# Reworking a minibinder against adenine phosphoribosyltransferase

The target is adenine phosphoribosyltransferase from Deinococci, a purine salvage enzyme. The site is a stretch of beta strands with their adjoining loops and part of a nearby helix, which an 80-residue minibinder meets with its second and third helices.

Target sequence: METYPITVGGVTRHVPLIEPLPGRRIPLVEFLGDPEFTRAAAEALRPLVPKEAEILFTTETSPIPLTHVLAEALGLPYVVARRRRRPYMEDPIIQEVQTLTLGVGEVLWLDRRFAEKLLNQRVVLVSDVVASGETMRAMEKMVLRAGGHVVARLAVFRQGTPGLAVDTVAELPVL

Starting binder: SEAEELLRFTLRFARDFRASSSSSSSSSGKARENLYFFVRFGLGAAVLAAIIEADPGNEEAREKFAQYREAFLDLKRRLQ

Predicted structure:
């Protein structure tokens, strides 16, 4: 399998190039199971977090270790939107992530208990990769619906041109 | 077809809910939000059901259908 070198904070990983569509290859970045690479990425994001930030918000699954390391370094709490309903959820915020091509996308769930932690808080959105930006747009809507205020949108990697402003530290190719 | 049944049910439920809630003055903002997403997920589930009917081996469509249906049913319970 062909690989592509990715460097963040002086740490390099050779990640697989995958071809989800003929003629289009993308690097598959992974933080799960990689503390060194995750720590390097979190440290690269740290200076981009506004001082007034009060809580981080991310989604399942791959951004979680990144967000955890960043949150610990900043002394901040964080909450995670789930990709499936959990049996214990009561009155969750349920948010559609719309795709640009079909209008049918994905679903994010945030239990009321965790949504309450966003109320009146200055929230930073954290992701590993931002491409179209539709997931980030959905996260922003969830924060608004929970009564919080988004003060920054951060991702380690940008792929292409996102449809909203996101601060990033590196770019991934589409080959 | 399942797609047609989902579509018809979604639209009728939403119409009946709006008619019934116009006689009530409580919780209108939250209820409107829930109804909006109920309709979104119901219509999306109907589209996915149609895709699966045309291509039964489409595992991505089946996975998305399960996700949309789960959201749809949760919202239905809250609106009842």
């Amino acid at each position: 399998m062909e690989t592509y070198p990715i460097t963040v904070g002086g740490v390099t990983r050779h990640v697989p190039l995958i071809e989800p569509l003929p003629g289009r290859r993308i690097p598959l970045v992974e933080f799960l199971g990689d503390p060194e690479f995750t720590r390097a990425a979190a440290e690269a994001l740290r200076p981009l977090v506004p001082k007034e930030a009060e809580i981080l918000f991310t989604t399942e699954t791959s951004p979680i270790p990144l967000t955890h390391v960043l949150a610990e370094a900043l002394g901040l709490p964080y909450v995670v939107a789930r990709r499936r309903r959990r049996p214990y959820m009561e009155d969750p915020i349920i948010q559609e992530v719309q795709t640009l091509t079909l209008g049918v996308g994905e679903v994010l769930w945030l239990d009321r208990r965790f949504a309450e932690k966003l109320l009146n808080q200055r929230v930073v959105l954290v992701s590993d990769v931002v491409a179209s930006g539709e997931t980030m747009r959905a996260m922003e809507k969830m924060v608004l619906r929970a009564g919080g205020h988004v003060v920054a949108r951060l991702a380690v990697f940008r792929q292409g041109t996102p449809g909203l402003a996101v601060d990033t530290v590196a770019e991934l190719p589409v080959l | 077809s399942e797609a047609e049944e989902l579509l018809r049910f979604t639209l009728r439920f939403a119409r009946d809910f709006r008619a019934s809630s116009s006689s009530s003055s409580s919780s209108s903002g939250k209820a409107r939000e829930n109804l909006y997403f109920f309709v979104r997920f119901g219509l999306g589930a109907a589209v996915l059901a149609a895709i699966i009917e045309a291509d039964p081996g489409n595992e991505e469509a089946r996975e998305k259908f399960a996700q949309y249906r789960e959201a749809f049913l949760d919202l239905k319970r809250r609106l009842q």

Every structure and outcome here is a computed view of the interface, with no laboratory measurement behind it. All replacements are in the binder, and each round is built on and compared with the best design so far.

## Round 1: A71->M

Binder A71, in helix 3, rests against the target's W109. Replacing it with methionine is predicted to impair binding severely, and no reliable complex emerges. Alanine probably lets the helix lie close to the tryptophan ring, leaving little room for a longer side chain. A71 stays.

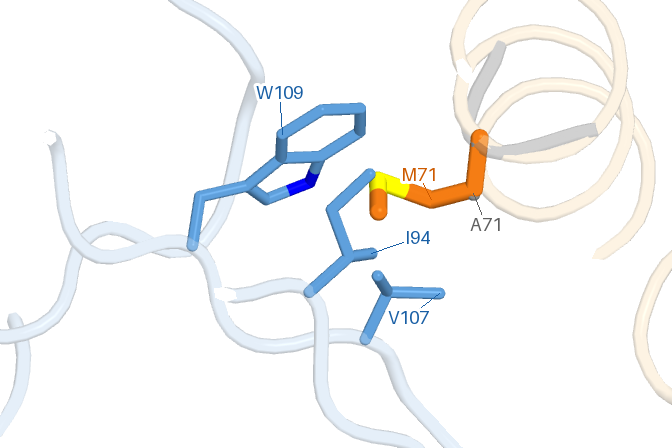
A71->M is overlaid on the earlier design's pose, with the old side chain in gray, the new one in orange and target residues I94, V107 and W109 in blue. Dashes in these pictures mark polar contacts in a single prediction; the discussion ignores those that don't recur across predictions.

## Round 2: E63->D

This replacement shortens E63, a helix 3 glutamate that forms a salt bridge with target R84. Predicted binding is essentially unchanged. Aspartate still reaches R84, which suggests that either length can present the charge. With no gain, E63 is retained.

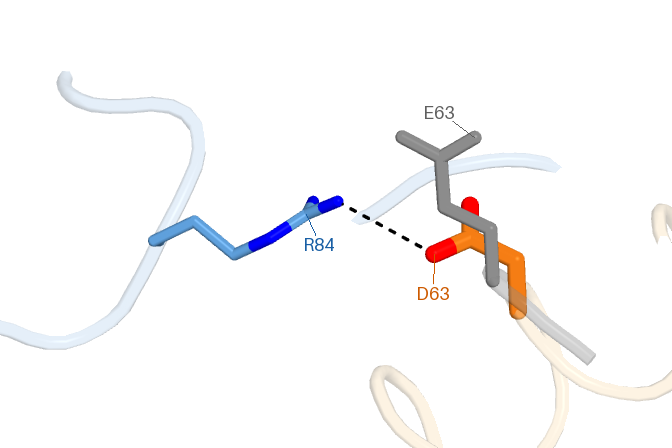
E63->D is shown beside target R84.

## Round 3: E70->D

Further along helix 3, E70 lies against target R85 and W109. With aspartate there, the design is predicted to bind about as well as before. D70 keeps the W109 contact but gives up packing on R85, so that packing seems dispensable here. The replacement is not carried forward.

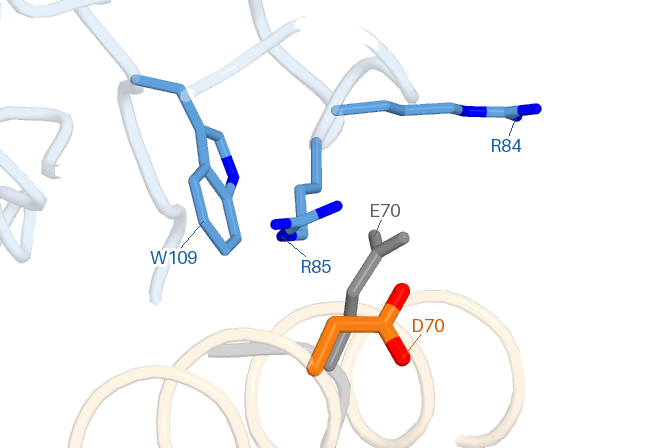
E70->D appears with target R84, R85 and W109.

## Round 4: F41->E and L75->V

F41 in helix 2 covers the target's strand residues I94, E96 and V107, while L75 in helix 3 also touches I94. Together, the replacements are predicted to diminish binding sharply, leaving the binder's placement uncertain.

Glutamate would put a negative charge on a largely nonpolar patch beside target E96, and valine would shorten the reach toward I94. Either could hurt, and this round cannot separate them. Both are dropped.

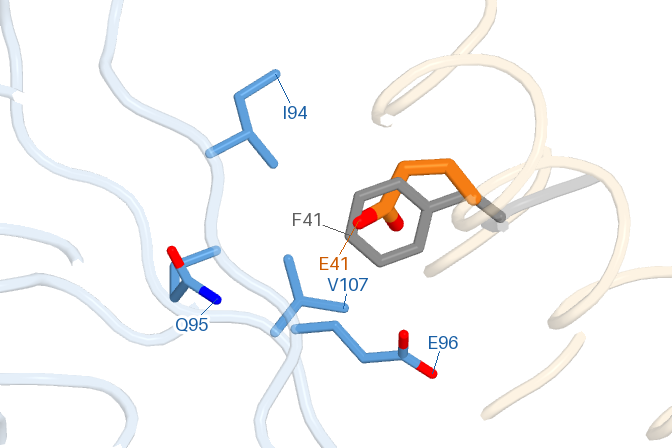
F41->E is overlaid on the earlier design's pose, near target I94, Q95, E96 and V107.

## Round 5: F41->Y

Here F41 alone changes, adding a hydroxyl to the ring that sits on target I94, E96 and V107. The variant is predicted to bind far worse and has no dependable bound arrangement. A plausible reading is that this spot is snug and offers a buried polar group no good partner, which would also fit the glutamate result. Phenylalanine remains.

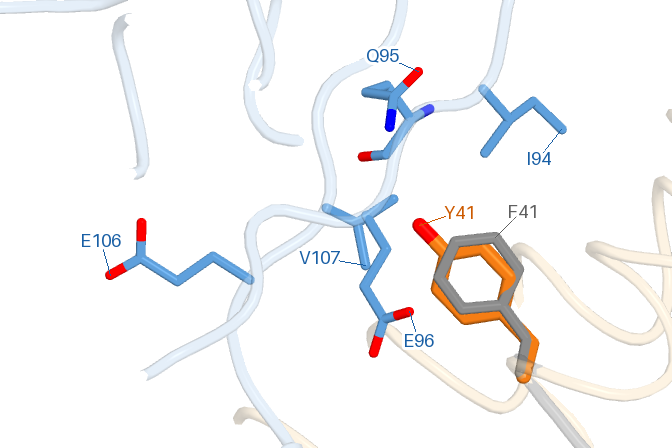
F41->Y is superposed on the earlier design's pose, among target I94, Q95, E96, E106 and V107.

## Round 6: R40->F

R40, on helix 2, forms a salt bridge with target E96. Phenylalanine in its place is predicted to impair binding greatly, and the complex is too uncertain to read contacts from. An aromatic ring supplies neither arginine's charge nor its hydrogen bonds, so leaving E96 without that partner is a likely cause. R40 is kept.

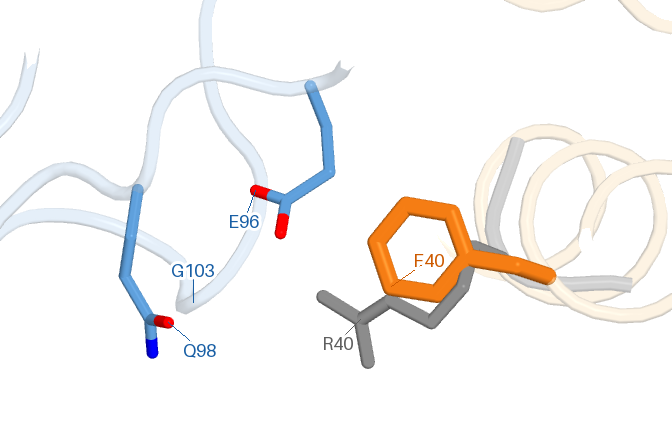
R40->F is drawn with target E96, Q98 and G103.

## Round 7: Y68->T

Y68 in helix 3 packs against target E96, G105 and V107, and hydrogen bonds to E96 and the G105 backbone. With threonine, the design is predicted to bind much worse, with no trustworthy pose. Threonine has a hydroxyl too, but it is probably too short to reach the same partners or fill the ring's space. Tyrosine stays.

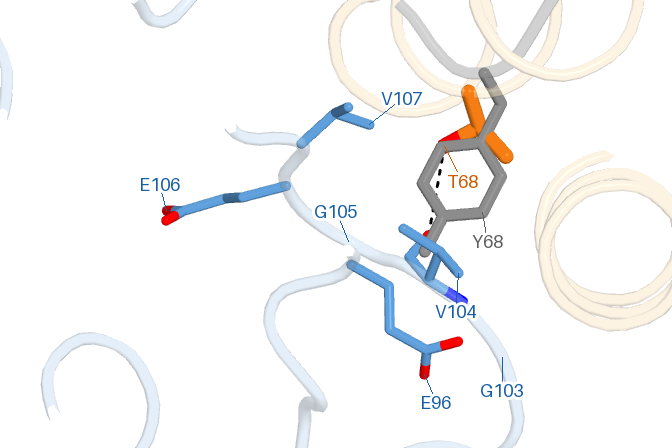
Y68->T is shown against target E96 and the stretch from G103 to V107.

## Round 8: F37->A

The helix 2 residue F37 leans on target Q95 and R145. Trimming it to alanine is predicted to diminish binding. A37 makes no consistent contact, and binder E33 also stops packing against R145. The ring may both fill this space and help position the target arginine. The replacement is discarded.

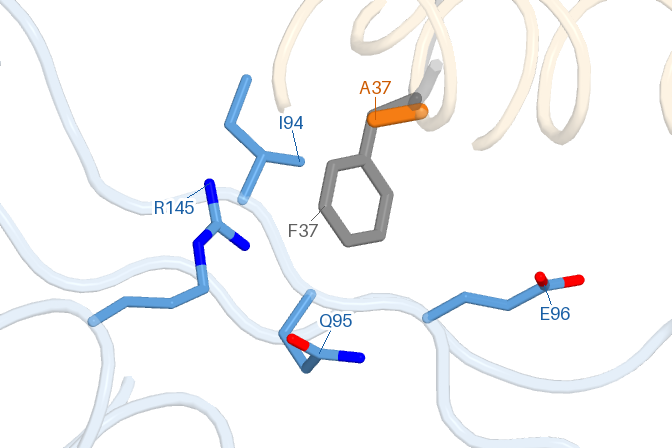
F37->A appears near target I94, Q95, E96 and R145.

## Round 9: E70->D and D74->R

In helix 3, E70 touches target R85 and W109, while D74 packs against R85, I94 and W109 and forms a salt bridge with R85. The pair of replacements is predicted to impair binding heavily, and no convincing complex forms.

Since E70->D alone is neutral in round 3, suspicion falls on D74->R, which would face R85 with another positive charge. A combined effect is still possible. Neither is kept.

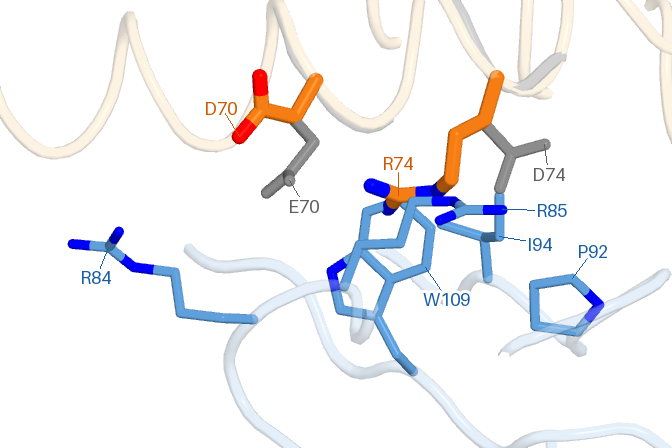
D74->R and E70->D are overlaid on the earlier design's pose, with target R84, R85, P92, I94 and W109.

## Round 10: F37->L

Leucine now takes the place of F37, the ring against target Q95 and R145. This design is predicted to bind worse. L37 only grazes target I94 and R145, and the salt bridge from binder K30 to target D91 disappears. Taken with the alanine result, this suggests that the position needs the reach or flat face of a ring as well as nonpolar character. F37 is retained.

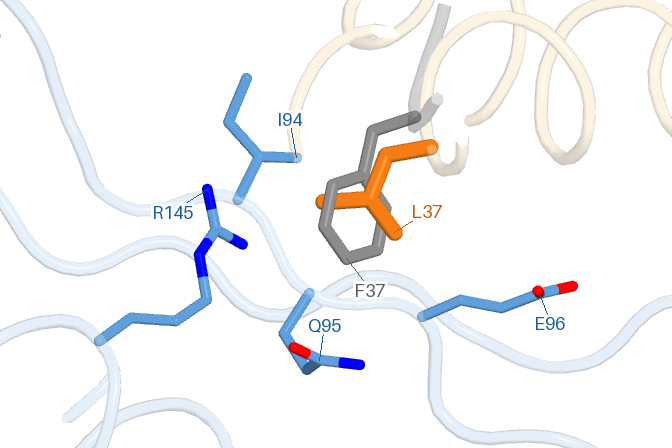
F37->L is shown with target I94, Q95, E96 and R145.

## Round 11: E33->R and Q67->Y

E33 in helix 2 packs against target R145 and forms a salt bridge with it, while Q67 in helix 3 just brushes target R83, R84, E106 and V107. Changing both is predicted to diminish binding drastically, leaving no reliable pose. Arginine could repel R145 and tyrosine could crowd its neighbors, but neither is tested alone. The starting binder is still the best design so far.

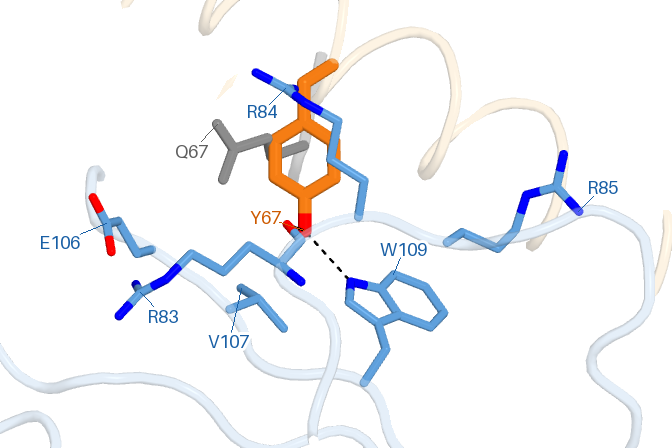
Q67->Y is drawn among target R83, R84, R85, E106, V107 and W109.

## Round 12: V47->K

V47, on helix 2, contacts V104 in a target loop. Lysine here is predicted to improve binding. K47 packs against the same valine and gains no salt bridge, so the contacts do not explain the benefit, although lysine's long hydrocarbon stem can plausibly stand in for valine. V47->K is carried forward.

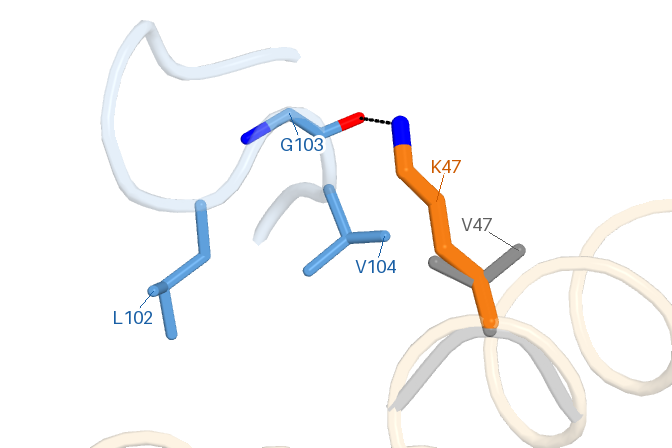
V47->K appears beside target L102, G103 and V104.

## Round 13: G29->K and D74->E

G29 in helix 2 has no lasting contact with the target. In the best design so far, D74 forms a salt bridge with target R85 and rests on I94 and W109. The double replacement is predicted to boost binding.

K29 makes no steady contact either, while E74 keeps the salt bridge and the I94 packing, though not W109 in this model. Binder R77 is no longer close to the like-charged target R85, and binder R78 stops packing on target P92. Reduced repulsion may help, as may exchanging glycine for a better helix former, but the credit cannot be divided. Both replacements are adopted.

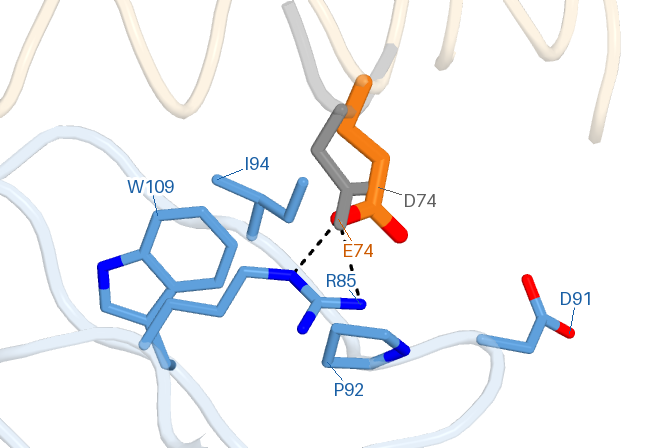
D74->E is shown with target R85, D91, P92, I94 and W109.

## Round 14: R78->M

Near the end of helix 3, R78 forms a salt bridge with target D91 and a hydrogen bond to the P92 backbone. The methionine variant is predicted to bind better.

M78 trades those polar interactions for packing on D91 and P92. Binder E70 also gains a salt bridge with target R84 and a hydrogen bond to the R85 backbone, and binder E74 now packs against R85. Removing a positive charge may let the helix settle more comfortably along this arginine-rich loop. R78->M joins the best design so far.

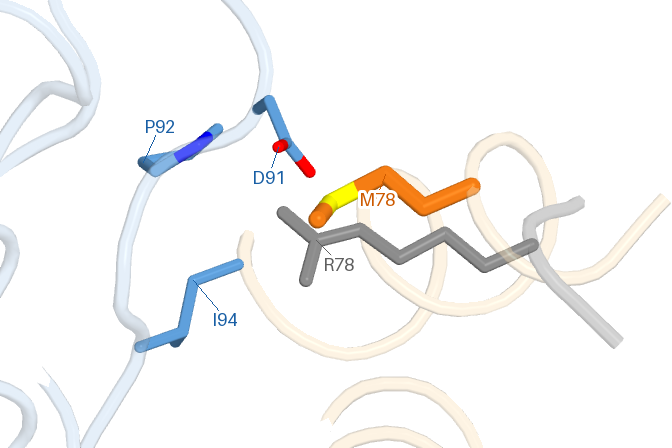
R78->M is drawn next to target D91, P92 and I94.

## Round 15: K30->R

K30 in helix 2 pairs with target D91 through a salt bridge. Arginine leaves predicted binding about the same. R30 keeps the bridge and adds packing on D91, but comes close to the positive target R112. Packing of binder R40 on target E96 and binder K47 on target V104 is also lost. The gains and losses may cancel, and K30 stays.

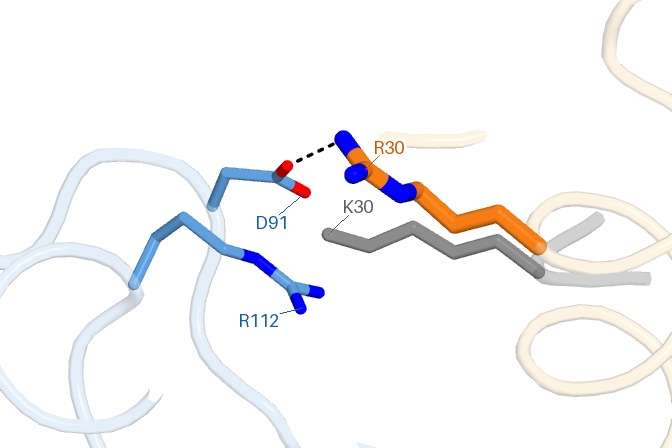
K30->R appears with target D91 and R112.

## The best design and what this target wants

The overall best is the round 14 design, carrying G29->K, V47->K, D74->E and R78->M. It is predicted to bind far better than the starting binder, with a confidently modelled interface.

Final binder: SEAEELLRFTLRFARDFRASSSSSSSSSKKARENLYFFVRFGLGAAKLAAIIEADPGNEEAREKFAQYREAFLELKRMLQ

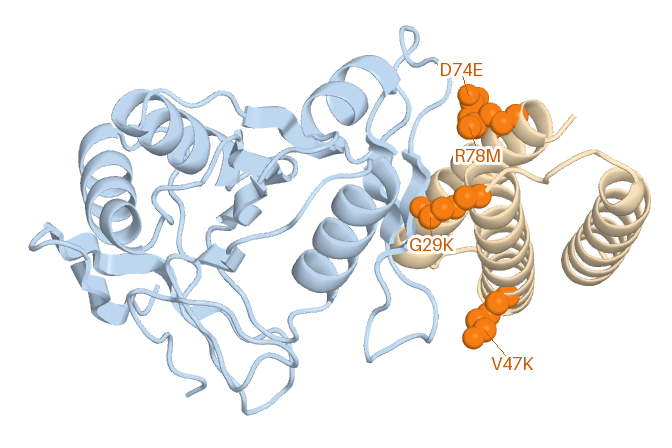
The whole final complex is shown with the target in pale blue, the binder in pale orange and side chains that differ from the start as orange spheres.

The predictions favor an aromatic center over the target's strands: binder F37 against Q95 and the helical R145, binder F41 on I94 and V107, and binder Y68 hydrogen bonding to E96 and the G105 backbone. Beside it, they favor a small residue at binder position 71, facing target W109.

Around that center, the favored design matches charges. Binder K30 and R40 meet target D91 and E96, while binder acids at 33, 63, 70 and 74 meet target R145, R84 and R85. At the edges, the predictions prefer lysine at binder position 47, methionine at 78, and K29 together with E74.

They tolerate shorter acids at binder positions 63 and 70 in the starting design. They argue against shrinking the aromatics at 37 and 68, adding polarity at 41, adding bulk at 71 or removing the charge at 40. Reversing the charge at 33 or 74 also looks unfavorable, though that evidence comes from paired replacements.